# Substitutions in a minibinder against NrdR

The target is the transcriptional repressor NrdR.

Target sequence: MRCPFCGHDDTQVKDSRPTEDNNAIRRRRYCPSCQSRFTTFERVQLRELTVIKRHGQRSPFDRDKLTRSIRIACRKRGIDEERIEQIVNGIQRQLESTGETEIQSAQIGELVMKALQSLDQVAYVRFASVYKNFREIKDFGEFVEKLGGE

Starting binder sequence: DRDLRGYDVDLDLTRMRRDRRGRRWFEFRARARPAGADRFERLETEPAPVRADPDGRRLTVPVRATFPGGRRLTVNVIFERERR

Here is the predicted structure of the unmutated complex.
């Protein structure tokens, strides 16, 4: 594979294994030209998920936005990025397993709270306080912004 | 089972481009198999736009791919550079 950072065309795979949910492949790679070490995640999106917000607004499910919201909740808690990715993977799998292509934004919030409750009590309280005080959150962008103000 | 099973994928980054507006595009040679199967089959892919985090350590690349049988799916490719 080409190095995405320097363009060298002969990077090396050092390790390859599926993620816990078997829906993605994680590979550790090394570029001998720029000496970058990097990890690739390759995930097939089996369903095109649409998020329906409180007022009926529709947007595609945004995995990166979900990841950012969880990262912010976990700020300063010593929780590494790999653990956050595992949580995001689990939430996405649960959303996809319902068999529906349209999901309510509130469902995502509840899944995040459930995951954080088992992970870290402070992160859970941070997220839950913002979520429960705004029972009808319009989108994750607003929620993430408010969570970051704590 | 065939309902919600994932795929084993193997994407090979073959080309990197910038368009006239400076947007980054990646091209992949790709193959896939249903999880648990032993034979890989080639996918047809389109050039994919690259979204980079502000520090450039994480790249997000949603690759549109045509799987065997004509099914079109997105393969989300994440690149994460290690800190030194």
């Amino acid at each position: 594979m080409r190095c995405p950072f320097c363009g060298h065309d002969d990077t090396q795979v050092k390790d390859s294994r599926p993620t816990e949910d078997n829906n993605a492949i994680r590979r550790r790679r090394y570029c001998p030209s720029c000496q970058s070490r990097f990890t690739t995640f390759e995930r097939v999106q089996l369903r095109e998920l649409t998020v329906i917000k409180r007022h009926g607004q529709r947007s595609p499910f945004d995995r990166d936005k979900l990841t950012r919201s969880i990262r912010i909740a976990c700020r300063k808690r010593g929780i590494d990025e790999e653990r956050i990715e595992q949580i995001v993977n689990g939430i996405q799998r649960q959303l996809e397993s319902t068999g529906e292509t349209e999901i309510q934004s509130a469902q995502i919030g509840e899944l995040v709270m459930k995951a954080l409750q088992s992970l870290d009590q402070v992160a859970y309280v941070r997220f839950a306080s913002v979520y429960k005080n705004f029972r009808e959150i319009k989108d994750f962008g607003e929620f993430v912004e408010k969570l970051g103000g704590e | 089972d065939r309902d919600l099973r994932g795929y084993d994928v193997d994407l090979d980054l073959t080309r990197m481009r910038r368009d006239r507006r400076g947007r980054r595009w990646f091209e992949f040679r790709a193959r896939a198999r249903p999880a648990g199967a032993d034979r890989f089959e080639r996918l047809e892919t389109e050039p994919a736009p690259v979204r980079a985090d502000p520090d450039g350590r994480r790249l997000t690349v949603p690759v549109r791919a045509t799987f065997p049988g004509g099914r079109r799916l997105t393969v989300n490719v994440i690149f994460e550079r290690e800190r030194r």

All structures and binding effects described here are computed predictions, not laboratory measurements.

## Arg64 to Gln and Val77 to Ala

In the starting design, our first lead, binder Arg64 on strand 3 forms a salt bridge with target Glu48, and Val77 on strand 4 rests against target Glu42. The mutant should bind less tightly than the current lead.

Gln64 finds no lasting partner, and Ala77 only grazes target Phe41. Either loss could explain the drop, and neither substitution is kept.

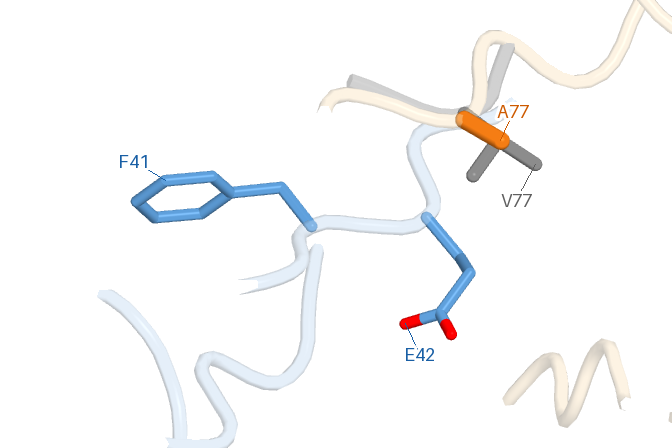
Val77 to Ala near target Phe41 and Glu42, with the old side chain gray, the new one orange and target residues blue. These views use one predicted model apiece and draw its polar contacts as dashes; the discussion ignores those that don't recur across predictions.

## Ile78 to Glu and Glu82 to Arg

Binder Ile78 on strand 4 and Glu82 just beyond it pair backbones with target Phe41 and Arg37, respectively. Set against the current lead, the mutant is predicted to bind about equally, so the lead stands.

Both pairings survive, probably because main-chain hydrogen bonds can accommodate different side chains. Arg82 approaches the like-charged target Arg28 without an evident net cost.

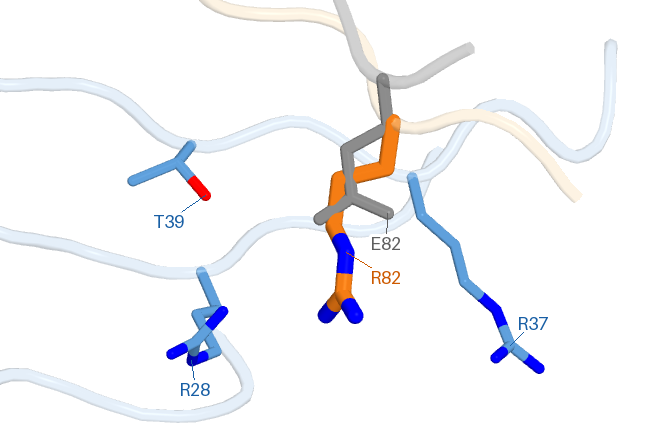
Glu82 to Arg, with target Arg28, Arg37 and Thr39.

## Leu13 to Asp and Thr74 to Leu

Binder Leu13 on strand 1 nestles against target Met1, Arg2 and Pro4, while Thr74 on strand 4 pairs backbones with target Gln45. According to the prediction, the mutant binds far worse than the current lead, and it is dropped.

The binder can no longer be placed reliably. Putting a charge into leucine's largely nonpolar site is a plausible cause, though the two substitutions cannot be separated.

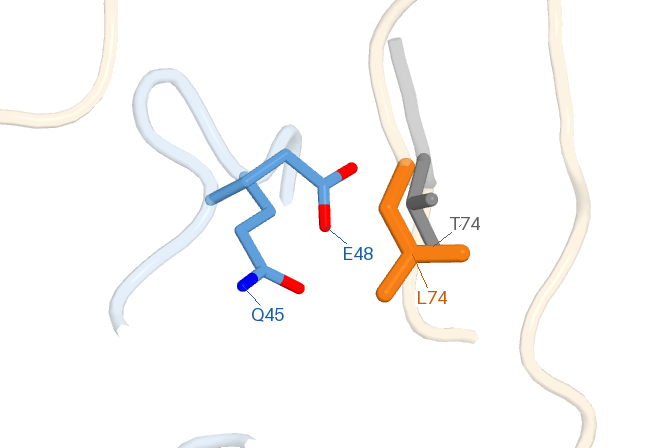
Thr74 to Leu, superimposed on the earlier pose, with target Gln45 and Glu48.

## Ile78 to Thr and Glu80 to Leu

On binder strand 4, Ile78 lies against target Phe41, and Glu80 pairs backbones with target Thr39. The mutant should bind far more tightly than the current lead, and both substitutions are carried forward.

Backbone pairing persists, Thr78 hydrogen-bonds to target Glu85, and Leu80 contacts target Phe41, Glu81 and Glu82. The pair probably suits this surface by covering an aromatic ring, offering a hydroxyl to an acidic helix and removing a negative charge beside it.

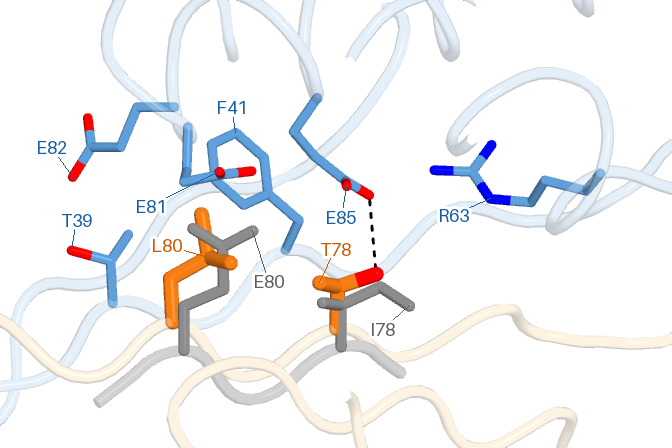
Glu80 to Leu and Ile78 to Thr, with target Thr39, Phe41, Arg63, Glu81, Glu82 and Glu85.

## Leu4 to Thr and Leu80 to Lys

Binder loop residue Leu4 touches target Arg47, and binder Leu80 lies between target Phe41 and the acidic helix. Against the current lead, predicted binding is weaker, so both leucines stay.

Thr4 makes only glancing contact. Lys80 gains a salt bridge to target Glu85 but leaves target Glu81 and Glu82, suggesting that the charge pair does not repay the lost packing.

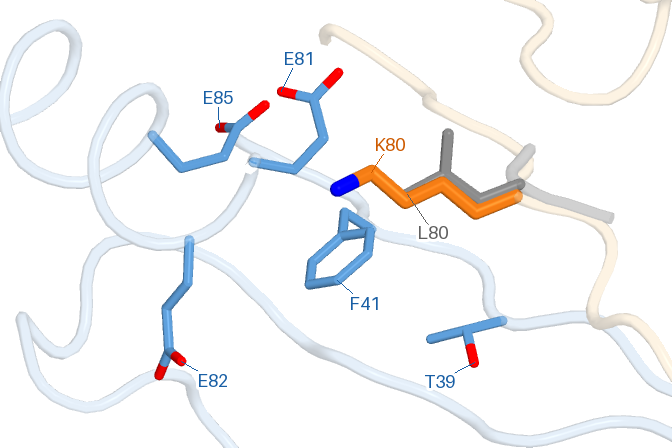
Leu80 to Lys, with target Thr39, Phe41, Glu81, Glu82 and Glu85.

## Met16 to Arg, Phe67 to Arg and Asn76 to His

Binder Met16 touches target Pro4 and Gly7, binder Phe67 touches target Val44, and binder Asn76 hydrogen-bonds to target Arg43 and Gln45. By the prediction, the mutant binds much like the current lead, which stays.

Arg16 bonds to the target backbone from Pro4 to Cys6, Arg67 loses contact, and His76 preserves asparagine's bonds. Gains and losses may cancel, or each may be small.

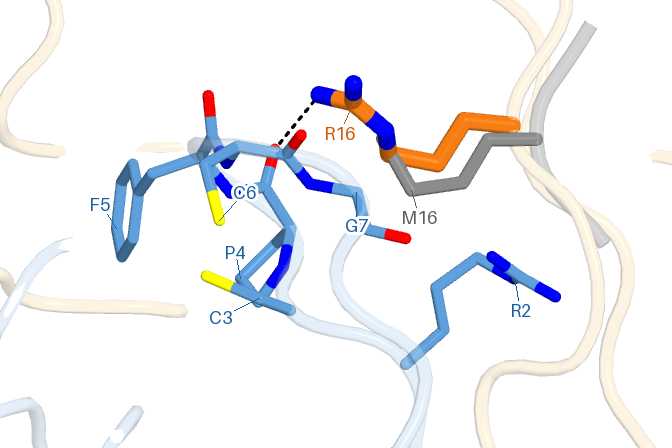
Met16 to Arg beside target Arg2 through Gly7.

## Met16 to Arg, Thr60 to Arg and Leu80 to Glu

Binder Met16 meets the target's N-terminal loop, Thr60 on strand 3 brushes target Asp64, and binder Leu80 covers target Phe41. This mutant should bind far less tightly than the current lead and is discarded.

Arg16 again bonds to the loop, but Arg60 sits near target Arg71, and Glu80 loses leucine's packing beside the acidic helix. Lost packing and charge repulsion are likely contributors.

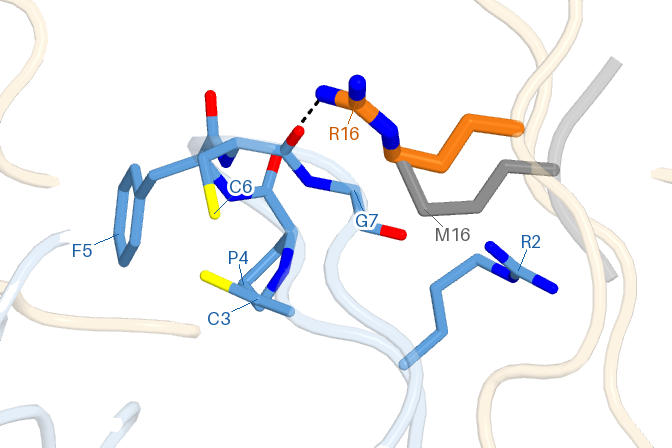
Met16 to Arg along the target loop from Arg2 to Gly7.

## Leu13 to Met and Asp53 to Glu

Binder Leu13 contacts target Met1, Arg2 and Pro4, and binder loop residue Asp53 forms a salt bridge with target Arg71. Mutant and current lead come out about level in predicted binding, and the lead is unchanged.

Met13 keeps the same neighbors and Glu53 keeps the bridge, presumably because each preserves the old residue's chemical character.

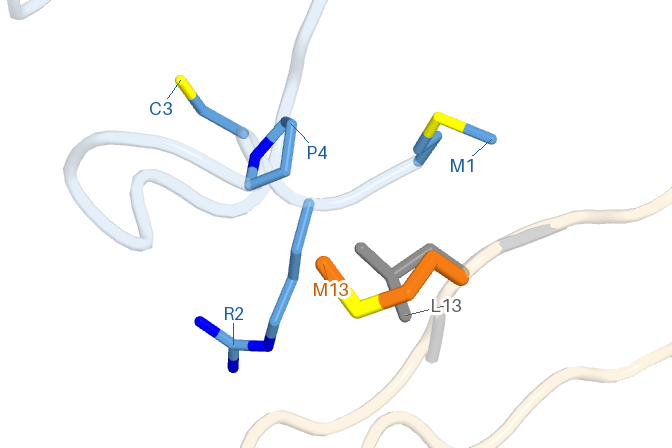
Leu13 to Met, with target Met1, Arg2, Cys3 and Pro4.

## Asp10 to His, Thr78 to Glu and Arg84 to Asn

Binder Asp10 pairs its charge with target Arg27, binder Thr78 bonds to target Glu85, and the binder's terminal Arg84 reaches the backbone of target Cys34 and Gln35. The prediction has this mutant binding far worse than the current lead, so it is dropped.

His10 retains only a hydrogen bond, Asn84 disengages, and Glu78 loses target Glu85. Repulsion between those glutamates may contribute, but Glu78 was tolerated in place of isoleucine, so losing threonine's bond may matter more.

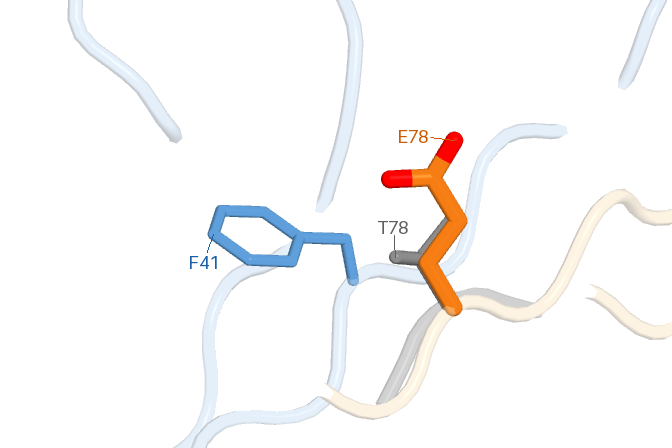
Thr78 to Glu near target Phe41, with the old binder superimposed on the new pose.

## Asp10 to Val and Arg81 to Pro

Binder Asp10 lies between target Arg27 and Glu42, while Arg81 on strand 4 touches target Phe5 and bonds to target Ser36. The mutant should bind about as well as the current lead, which is retained.

Val10 hardly reaches either neighbor, and Pro81 keeps only the phenylalanine contact. Removing aspartate ends both an attraction and a repulsion, which may offset each other.

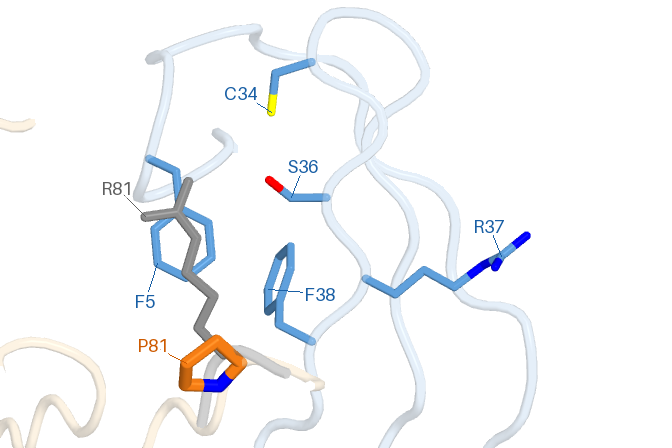
Arg81 to Pro, with target Phe5, Cys34, Ser36, Arg37 and Phe38.

## Leu59 to Ala and Phe79 to Leu

Binder Leu59 on strand 3 touches target Pro4 and Phe5, and Phe79 on strand 4 touches target Pro4, Phe38 and Thr40. Compared with the current lead, computed binding is about the same, and neither substitution is adopted.

Ala59 falls out of contact, and Leu79 loses target Phe38. The contacts do not explain why this costs so little.

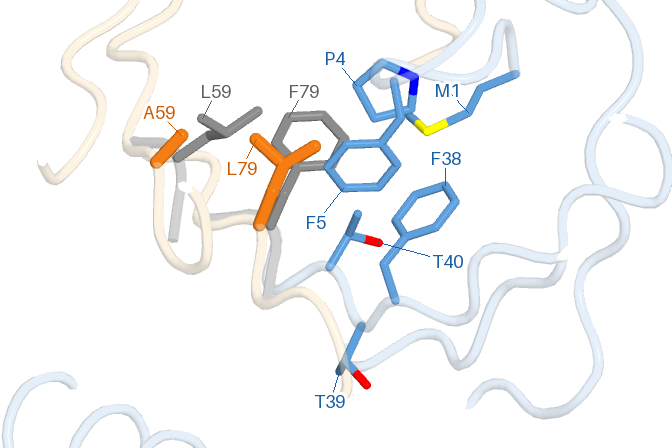
Phe79 to Leu and Leu59 to Ala, with target Met1, Pro4, Phe5 and Phe38 through Thr40.

## Val9 to Pro, Leu11 to Thr and Asp12 to Glu

Along binder strand 1, Val9 touches target Glu42 and Val44, Leu11 leans on target Glu42, and Asp12 bonds to the backbone of target Met1. According to the prediction, the mutant binds better than the current lead, and all three substitutions are kept.

Pro9 additionally reaches target Ile25, Thr11 adds a side-chain hydrogen bond to target Glu42, and Glu12 still touches target Met1 without the bond. Proline may stiffen this segment while the hydroxyl suits an acidic neighbor, but neither effect is isolated.

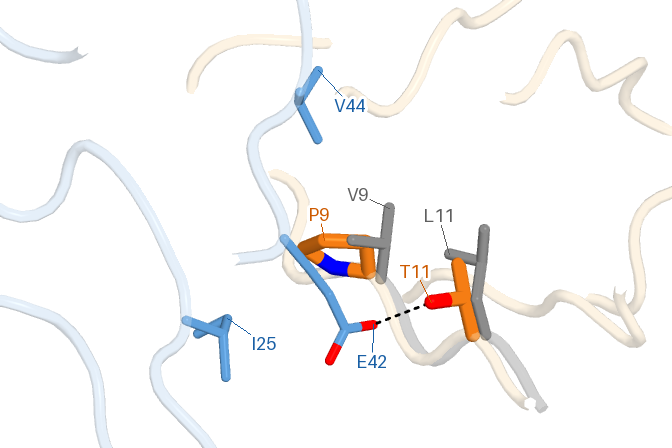
Val9 to Pro and Leu11 to Thr, with target Ile25, Glu42 and Val44.

## Asp10 to His and Met16 to Arg

On binder strand 1, Asp10 forms its salt bridge with target Arg27, and Met16 touches target Pro4 and Gly7. The mutant should bind about as tightly as the current lead, which stays.

His10 gives up the bridge, and Arg16 adds bonds to the target backbone. Tolerance of His10 here suggests that its earlier poor showing owed more to the substitutions at binder positions 78 or 84.

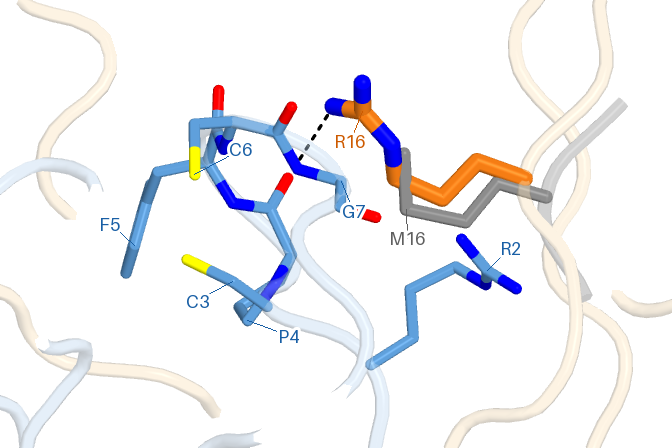
Met16 to Arg, with target Arg2 through Gly7.

## Met16 to Arg and Asn76 to His

Binder Met16 rests on the target's N-terminal loop, while Asn76 on strand 4 bonds to target Arg43 and Gln45 and touches target Arg63. Relative to the current lead, predicted binding weakens, and the mutant is set aside.

Arg16 makes its usual bonds, and His76 loses target Arg63. Histidine kept that contact when it was tolerated earlier, so its cost may depend on the surrounding sequence.

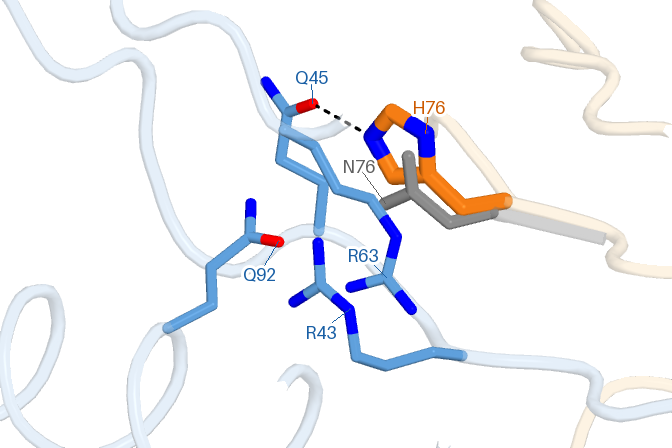
Asn76 to His, with target Arg43, Gln45, Arg63 and Gln92.

## Leu59 to Phe and Thr60 to Ser

On binder strand 3, Leu59 meets target Pro4 and Phe5, and Thr60 hydrogen-bonds to target Asp64. The prediction has the mutant binding better than the current lead, and both substitutions are carried forward.

Phe59 has the same partners, and Ser60 keeps the bond with less bulk. An aromatic ring may fit better against proline and phenylalanine, but alanine was tolerated at 59, so serine or small shifts elsewhere could also be responsible.

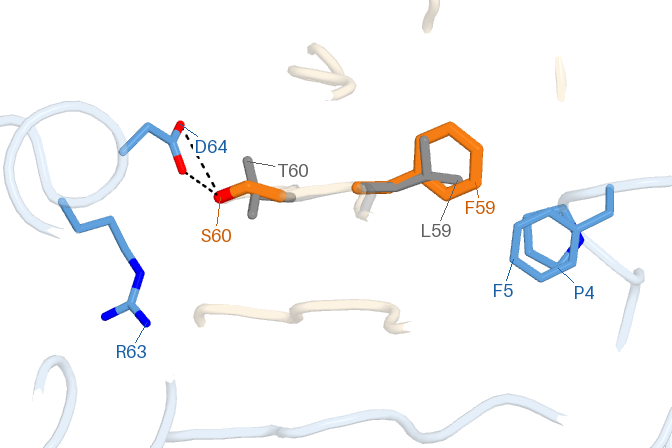
Leu59 to Phe and Thr60 to Ser, with target Pro4, Phe5, Arg63 and Asp64.

## Arg5 to Lys, Asp53 to Glu and Leu80 to Glu

Binder loop residues Arg5 and Asp53 contact target Leu46 and Arg71, respectively, and binder Leu80 contacts target Phe41, Glu81 and Glu82. The mutant should bind far less tightly than the current lead and is rejected.

Lys5 and Glu53 disengage, and Glu80 retains only backbone pairing. Glu80 is the likeliest cause, since it appears in another large predicted loss, whereas Glu53 was previously tolerated.

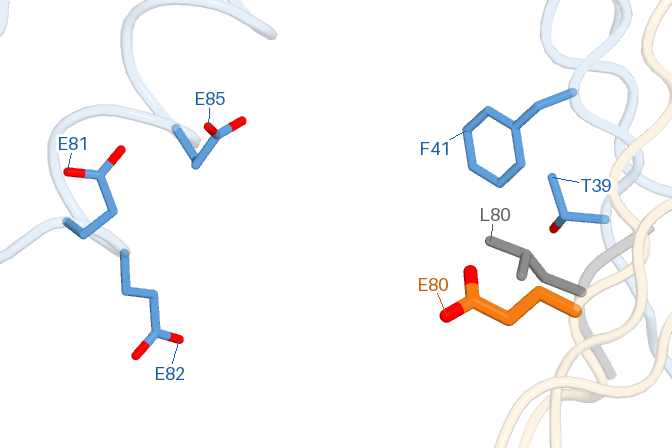
Leu80 to Glu, with target Thr39, Phe41, Glu81, Glu82 and Glu85.

## Pro9 to Tyr, Thr11 to Tyr and Asn76 to Asp

Binder Pro9 lies along target Glu42 to Val44, binder Thr11 bonds to target Glu42, and binder Asn76 bonds to target Arg43 and Gln45. Beside the current lead, the mutant is the weaker predicted binder and is not kept.

Tyr9 covers less of the target strand, and Tyr11 loses threonine's hydrogen bonds. The bulky rings may fit poorly enough to outweigh a new salt bridge from Asp76 to target Arg43.

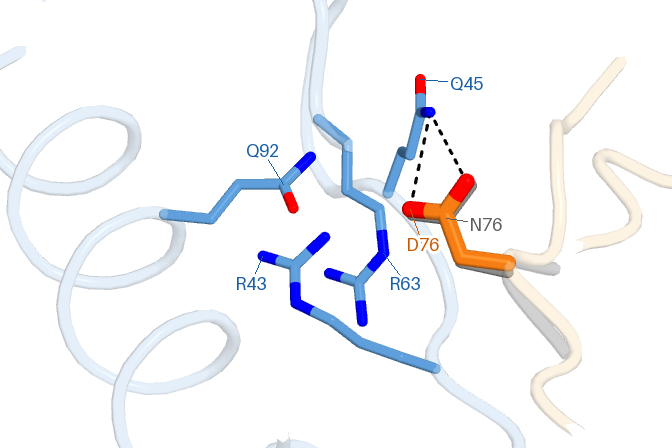
Asn76 to Asp, with target Arg43, Gln45, Arg63 and Gln92.

## Asp10 to Tyr, Thr74 to Val and Asn76 to His

Binder Asp10 bridges to target Arg27, while binder Thr74 and Asn76 pair with target Gln45 and Arg43. According to the prediction, the mutant binds worse than the current lead, which stands.

Val74 preserves threonine's contacts, but Tyr10 loses the salt bridge and His76 the side-chain bond to target Arg43. Since other mutants tolerate losing that bridge, His76 is a plausible contributor.

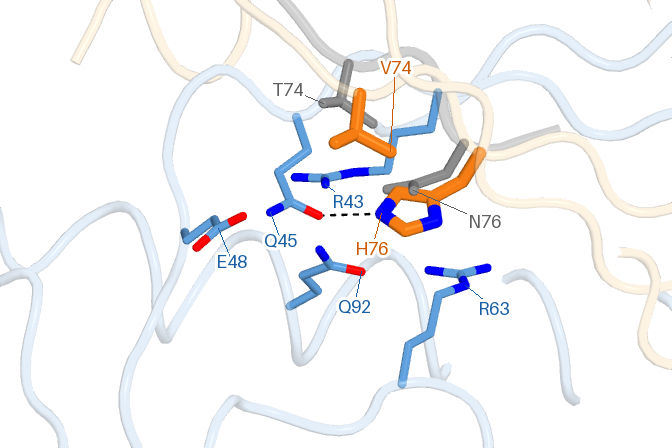
Asn76 to His and Thr74 to Val, with target Arg43, Gln45, Glu48, Arg63 and Gln92.

## Asp8 to Val, Thr14 to Asp and Arg58 to Asn

Binder Asp8 touches target Ile25, binder Thr14 bonds through its backbone to target Arg2, and Arg58 on strand 3 contacts target Thr67 and Glu85. The mutant should bind less tightly than the current lead and is dropped.

Val8 and Asp14 keep the old contacts, while Asn58 merely skims target Glu81. Losing arginine's salt bridge to the acidic helix is a likely reason.

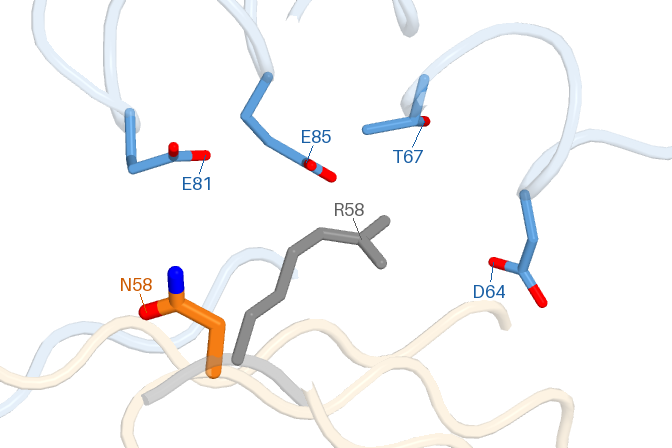
Arg58 to Asn, with target Asp64, Thr67, Glu81 and Glu85.

## The resulting design

The best design carries Val9 to Pro, Leu11 to Thr, Asp12 to Glu, Leu59 to Phe, Thr60 to Ser, Ile78 to Thr and Glu80 to Leu. It is predicted to bind far better than the start, with a confidently modelled interface.

Final binder sequence: DRDLRGYDPDTELTRMRRDRRGRRWFEFRARARPAGADRFERLETEPAPVRADPDGRRFSVPVRATFPGGRRLTVNVTFLRERR

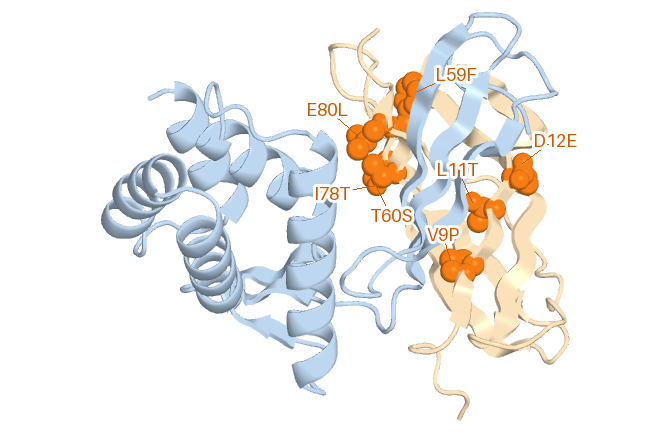
The final complex, with the target pale blue, the binder pale orange and substituted side chains as orange spheres.

## What NrdR wants from a binder

The predictions favor a binder whose residues 74 to 82 pair backbones with target Arg37 to Gln45. Along that stretch, they prefer nonpolar Leu80 over target Phe41, the Thr78 hydroxyl toward target Glu85, and the Asn76 amide beside target Arg43 and Gln45.

They also favor nonpolar binder residues at 13, 59 and 79 around target Pro4, with some freedom in size. Compact Pro9 and Thr11 on the binder suit the surface around target Glu42, while binder Arg58 and Ser60 complement target Glu85 and Asp64.

The binder choices to avoid appear to be an acid at 13, either charge at 80, glutamate in place of Thr78, arginine at 60, and large rings at 9 and 11. Extra hydrogen bonds from binder Arg16 bring no evident predicted gain. Because the substitutions come in groups, each single-position preference remains an inference.